Mutations at the interface between a nanobody and a VapC toxin

The starting design was a nanobody (VHH) of 118 residues, modelled against a patch of helices and loops on a type II toxin-antitoxin system VapC family toxin from an unclassified Paracoccus.

Target sequence: MTPVLVDSDILIDIATDHPRCGKAAAAALLSAGQGARLIVNPLILAELSLALGRIEALEAVLPGDLFRREALPWPAAFLAGRALRAGTARDGRAGLVDLCIGAHAAVRGYRLLTRQPWRYRAAFPRLGLLHP

Starting design: QVQLVETGGGLVQPGGSLKLSCAASGSPISSFLLGWYRQAPGKQRELVATMLGVRSFYSEDSVKGRFTISRDNAKNTVYLQMNSLKPEDTAVYYCNALSFSRGPQNYWGQGTQVTVSS

In silico complex, binder last:
């Protein structure tokens, strides 16, 4: 099955035991992981560190070898910059970090699991999006 | 190669308790997303509880109040403590371990029967 890049909002919802979204995020992660490799990148980890504040809390949610960790591909960084300039960020839906995450999935031919698929749809119309 | 073996099922009266065990071999359970599923007769298999790192999630609030997932990494075993059992909890219970890093590795135990009846 096509690998799935896991957006930070899914992991934050799980890590914080979000009262409305945490169970749905965990269920979506489990469903995706039964059929596909799950991928994270440094930008996703950076966003988690903002939410969690401590490395111990991060490691409690992301045991070191549970997810495949990938660098951001150079073509994905370029594509994200072009998408930002093209005006998708002007309506306030996606910033550069989000566009890098979407571009990573687009460049590698992955699907993207996110709670907020609308943030990626305009910039990456062919991207396979999964949501809780 | 990971093998999972469930034990602890049986027949119990309503209101009773059981503790299911799932002993893993071949790899440390700390490397996996762990879960318990159940399949009642004529129904699809459904998630009961899962454990991601230190976080536990339950399929329903009523299950959360009665069931507890836990693990002992030293014994390489995951548990499901089931209290206040009801007839609707009757099912085959399956242990599951998932790893995502090298591709989808999805391991299932053979299941253990839990029957709740008078």

All structures and binding outcomes described here were predicted, not measured. Residues are numbered sequentially along each chain, not by an antibody scheme.

The binder's CDR2 lay against target I14, A15 and the helix bearing K23 and A26. Farther along that helix, binder L33 of CDR1 and framework L47 covered target L30, while framework Y37 hydrogen-bonded to target Q34. CDR3 reached over target R37 and paired its backbone with that of target L66. Each variant was made from, and compared with, the best design so far, termed the baseline.

The first variant combined F32I and P104S, and its predicted effect on binding was unfavorable. In the baseline, binder F32 only grazed target L66, whereas P104 rested on target G35 and A36. The variant could not be placed reliably. Losing the rigid proline may have loosened CDR3, although the two mutations were not separated.

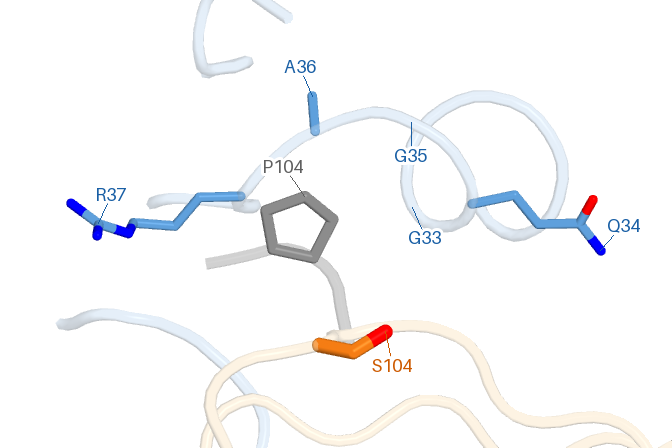
P104S laid onto the baseline pose near target G35, A36 and R37, with the old side chain gray, the new one orange and target residues blue. In every panel, a dashed line is a polar contact in that particular model; the text goes by what most predictions agree on, which may be fewer bonds.

According to the prediction, F100Y with S101R left the binder holding the target less tightly. Binder F100 had nestled among target G33, L38 and L66, and S101 had hydrogen-bonded to the backbone of target D65 and L66. No dependable complex emerged, perhaps because a long arginine fitted poorly where the two backbones ran close together.

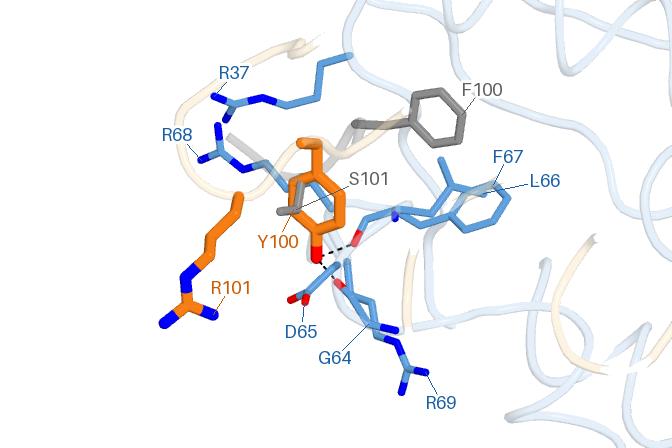
F100Y and S101R beside target R37 and the stretch from G64 to R69.

Carrying L33Y and N106S, the binder was improved in predicted binding. Its Y33 kept the leucine's contact with target L30 and added a hydrogen bond to the backbone of target A26. Binder S106 hydrogen-bonded to target Q34, which the asparagine had scarcely reached. Either hydroxyl could have contributed by finding a polar partner beside the hydrophobic patch, and both mutations entered the baseline.

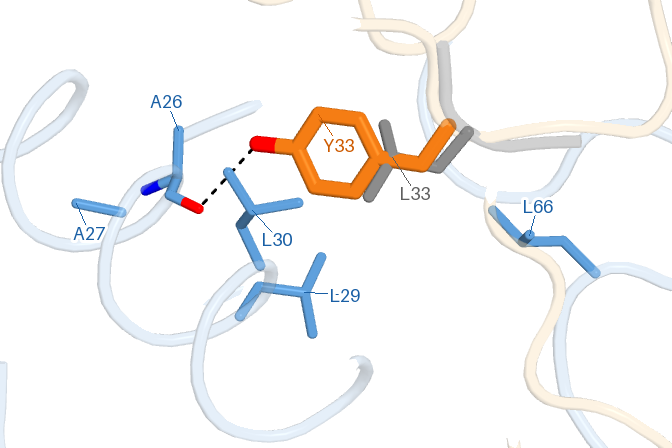
L33Y with target A26, L29, L30 and L66.

For S101V with S106T, the computed effect was unfavorable. The binder's serines had bonded to the backbone of target D65 and to target Q34, respectively, and the variant had no well-defined placement. Valine lacks a hydroxyl, and both replacements branch close to the backbone, so a lost bond or crowding was plausible.

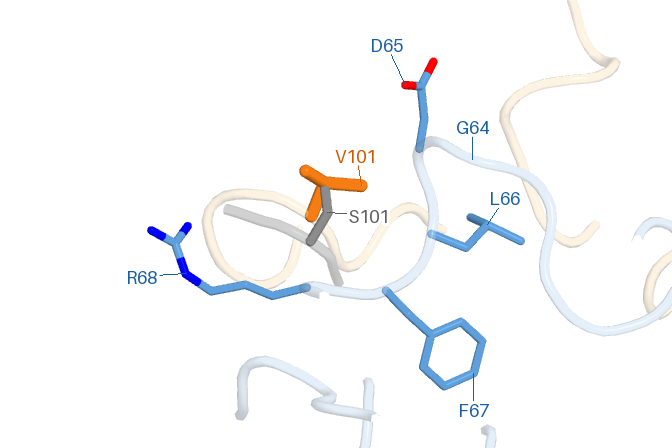
S101V beside target D65, L66 and F67.

Y33L together with Y58P was expected to weaken binding. Restoring leucine removed the hydroxyl that had reached target A26, while proline replaced a binder residue whose backbone had bonded to target K23. Proline restricts backbone geometry and may have distorted this part of CDR2, but the modelled complex was too uncertain to show it.

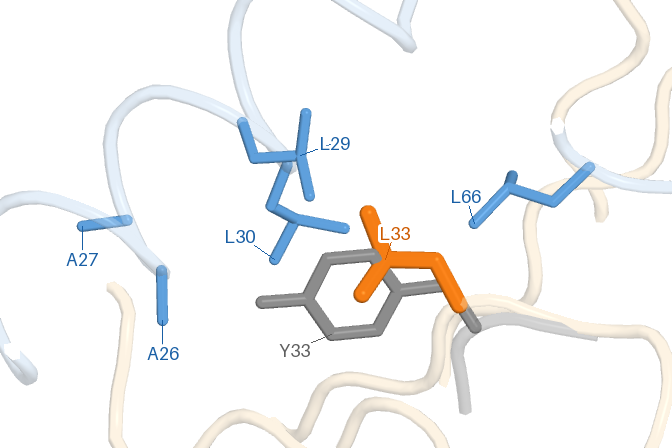
Y33L among target A26, A27, L29 and L30.

With S101E and G103E, the binder was impaired in modelled binding. Its S101 had fitted against target D65 to F67, and G103 had lightly brushed target R37. Although glutamate might have paired with that arginine, no trustworthy arrangement was found. Repulsion from target D65, or the loss of glycine's flexibility, could have been responsible.

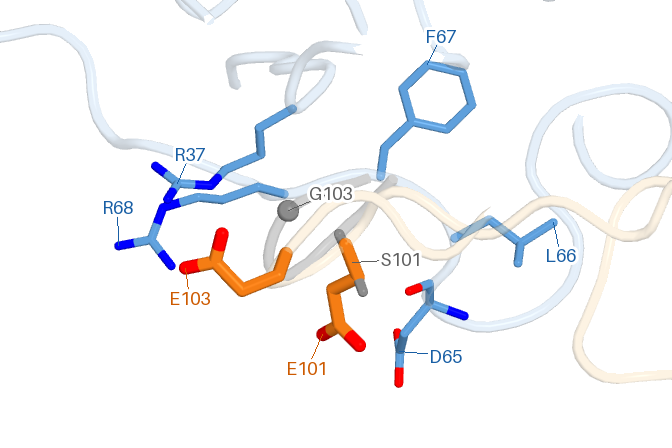
S101E and G103E near target R37, D65 and R68.

The pairing of L98V and F100I was predicted to be strongly unfavorable. Binder L98 had lain against target G33 and Q34, and F100 had spanned target G33, R37, L38 and L66. The variant's position was unresolved. Both replacements were hydrophobic but smaller, which suggested that reach and shape mattered here.

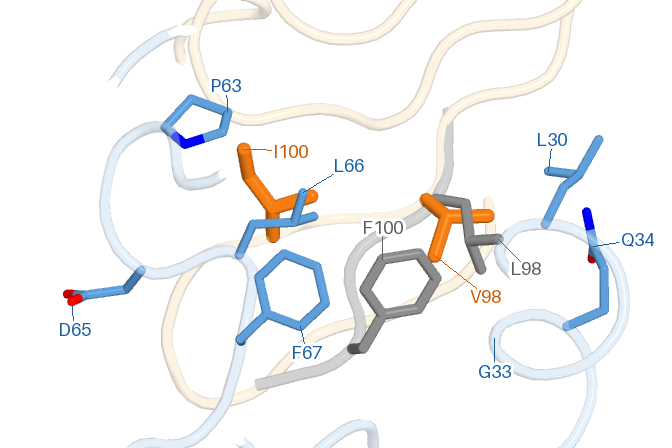
L98V and F100I laid onto the baseline pose, with target G33, Q34 and L66.

In the model, L52P with F57L left the binder holding far less tightly, with no credible bound orientation. Binder L52 and F57 had both contacted target I14, and the ring had also covered target G22, K23 and A26. Leucine offers no flat face to lay on a helix, and proline may have bent CDR2, so the pair probably disrupted a shared hydrophobic cluster.

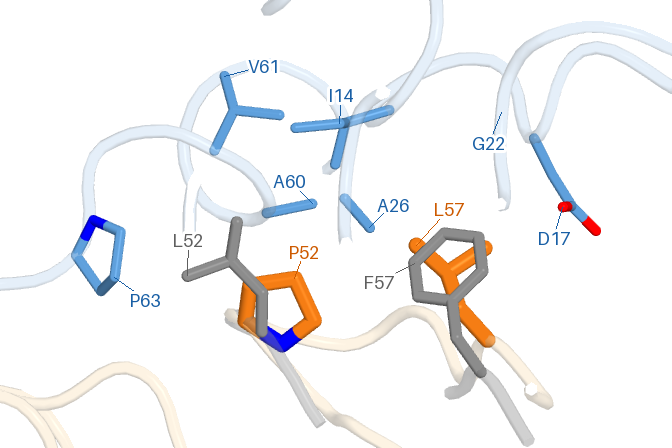
L52P and F57L with target I14, G22, A26 and V61.

Bearing S101G and R102T, the binder fell below the baseline in predicted binding. Glycine removed the side chain that had bonded to the backbone of target D65, and may have made CDR3 more mobile. Binder R102 had bonded to target R37 through its backbone, which threonine could in principle also do, but no firm placement was available to check this.

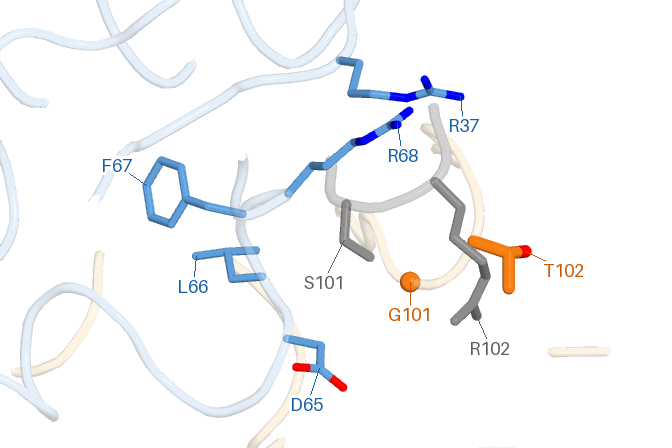
S101G and R102T laid onto the baseline pose beside target R37, D65 and F67.

For R55Y with S59Y, the computed effect was highly unfavorable. Binder R55 had bonded to the backbone of target A15 and lain against target D17, while S59 made only glancing contact with target K23. The variant's contacts could not be assigned with confidence; bulky, rigid rings may have been hard to accommodate at these polar sites.

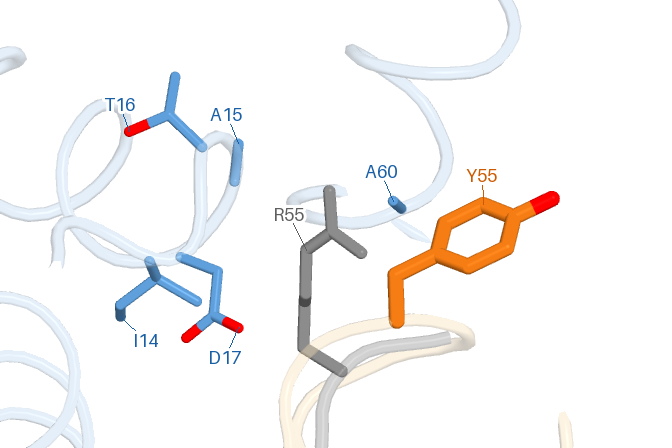
R55Y laid onto the baseline pose near target I14, A15 and D17.

R102W combined with S106Y was expected to weaken binding greatly. In the baseline, the backbone of binder R102 bonded to target R37, and S106 bonded to target Q34. No convincing complex was obtained. Tyrosine holds its hydroxyl much farther out than serine does, and either aromatic side chain could have displaced CDR3.

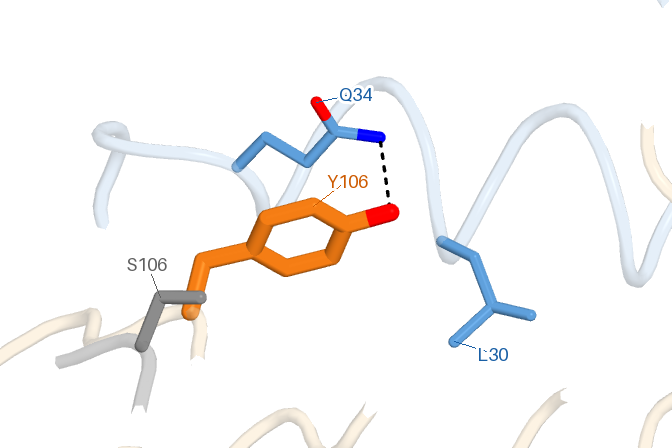
S106Y with target L30 and Q34.

Carrying F32I and L52I, the binder was greatly improved in predicted binding, and both mutations were kept. Its I52 retained target I14 and also reached A26 and V61, suggesting that isoleucine's branching suited this hydrophobic recess. Binder I32 merely skimmed target P63 and D65, but neighboring S31 gained a backbone pairing with target D65, and Y33 now met target P63. Meanwhile, binder F100 lost target G33, L38 and its backbone pairing with L66. The interface had therefore rearranged, and the gain could not be assigned to either mutation alone.

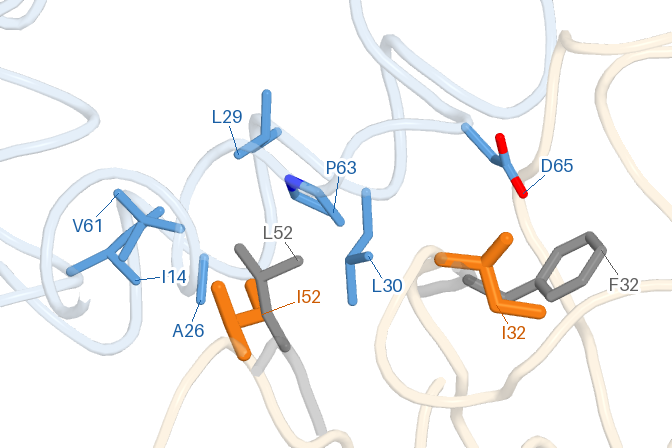
F32I and L52I with target I14, A26, V61, P63 and D65.

The next variant joined R55S and F100Y, and its predicted effect was favorable. Binder S55 bonded to the backbone of target I14, where arginine had used A15, and stayed against target D17. Binder Y100 kept the packing on target R37 and L66 and the backbone pairing with D65, but now bonded to R37 through its side chain. Framework L47 also gained contact with target A27. This variant became the baseline. The earlier setback with F100Y may thus have reflected its partner, S101R, or the different interface at that stage.

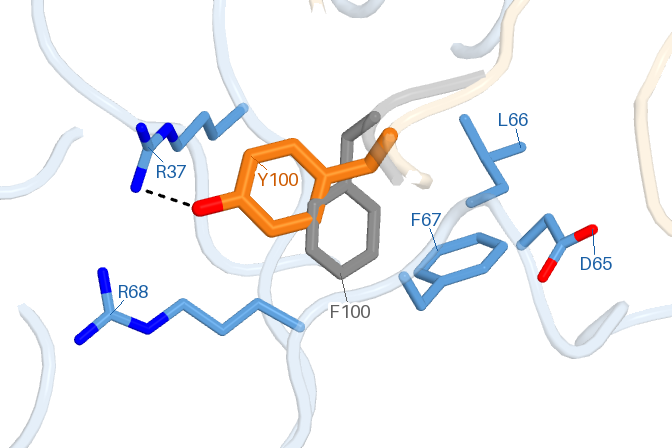
F100Y beside target R37, D65 and L66.

By prediction, I32N with Y58N left the binder holding much less tightly. Binder N32 lost the isoleucine's faint contacts, and N58 grazed target K23 just as tyrosine had. The larger changes lay elsewhere: binder S31 lost its hold on target D65 and I52 lost target L30, although F57 gained target D17. The replaced residues may have helped to position the binding loops despite hardly touching the target.

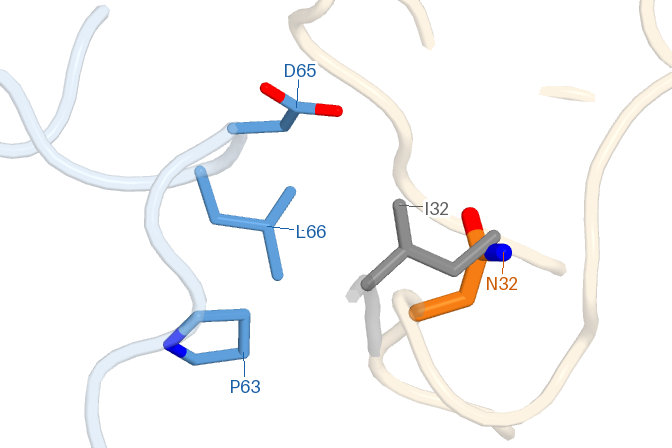
I32N near target P63, D65 and L66.

With N96S and Y100W, the binder was severely impaired in modelled binding. Its N96 had bonded to target Q34, whereas the shorter serine made no lasting contact. Binder W100 kept the backbone pairing with target D65, but left L66 for A36 and exchanged the bond to R37 for one to the backbone of G33. Binder S27 and S31 gained bonds to target D65, yet L47 lost target A27, I52 lost target V61, and Q105 lost its bond to target R37. A missing anchor, an oversized ring or both may have shifted the binder.

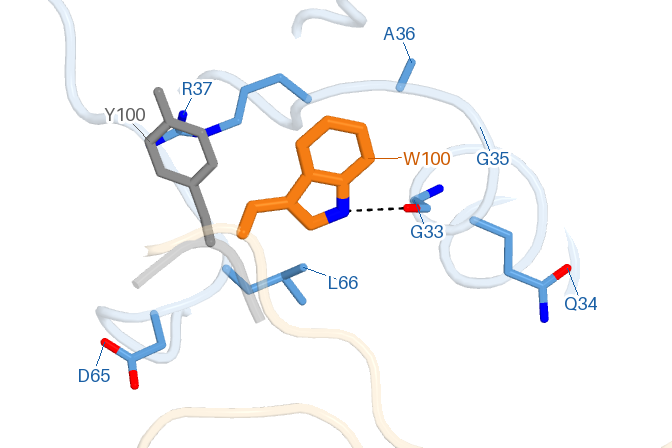
Y100W with target G33, A36, R37 and L66.

The best design overall carried F32I, L33Y, L52I, R55S, F100Y and N106S. It was predicted to bind far better than the starting design, and its interface was modelled with confidence.

Final design: QVQLVETGGGLVQPGGSLKLSCAASGSPISSIYLGWYRQAPGKQRELVATMIGVSSFYSEDSVKGRFTISRDNAKNTVYLQMNSLKPEDTAVYYCNALSYSRGPQSYWGQGTQVTVSS

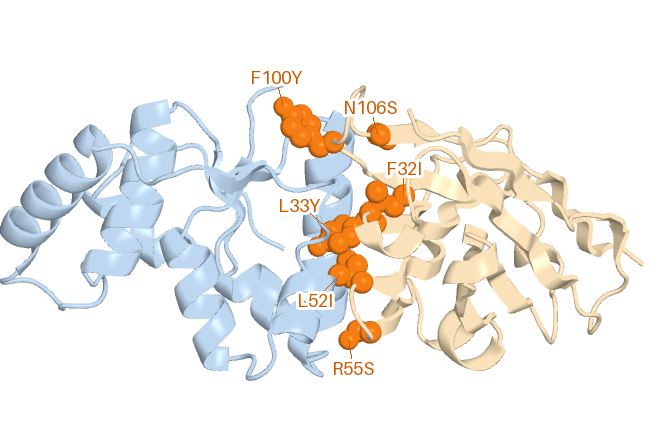
The whole final complex, with the target pale blue, the binder pale orange and the side chains that differ from the start as orange spheres.

Taken together, the predictions favored a hydrophobic center surrounded by hydrogen bonds, although the mutations always came in pairs and preferences at single positions remained inferences. At the center, a branched aliphatic residue at binder position 52 and an aromatic ring at 57 covered target I14 and A26, while binder L47, T50 and L98 gathered around target L30. Tyrosine suited binder position 33, where it finally packed between target L30 and the loop from P63 to F67 and bonded to the backbone of V61. It also suited position 100, bridging target R37 and L66.

Around this center, the predictions favored mostly compact polar side chains. Binder Y37, N96 and S106 bonded to target Q34, binder S55 to the backbone of target I14, and binder Q105 to that of target A36 and R37, while binder S31, S99 and Y100 held the backbone of target D65. They disfavored variants that put proline in CDR2, shrank binder F57, N96 or L98, replaced S101, enlarged S106, placed isoleucine or tryptophan at 100, or put asparagine at 32 and 58.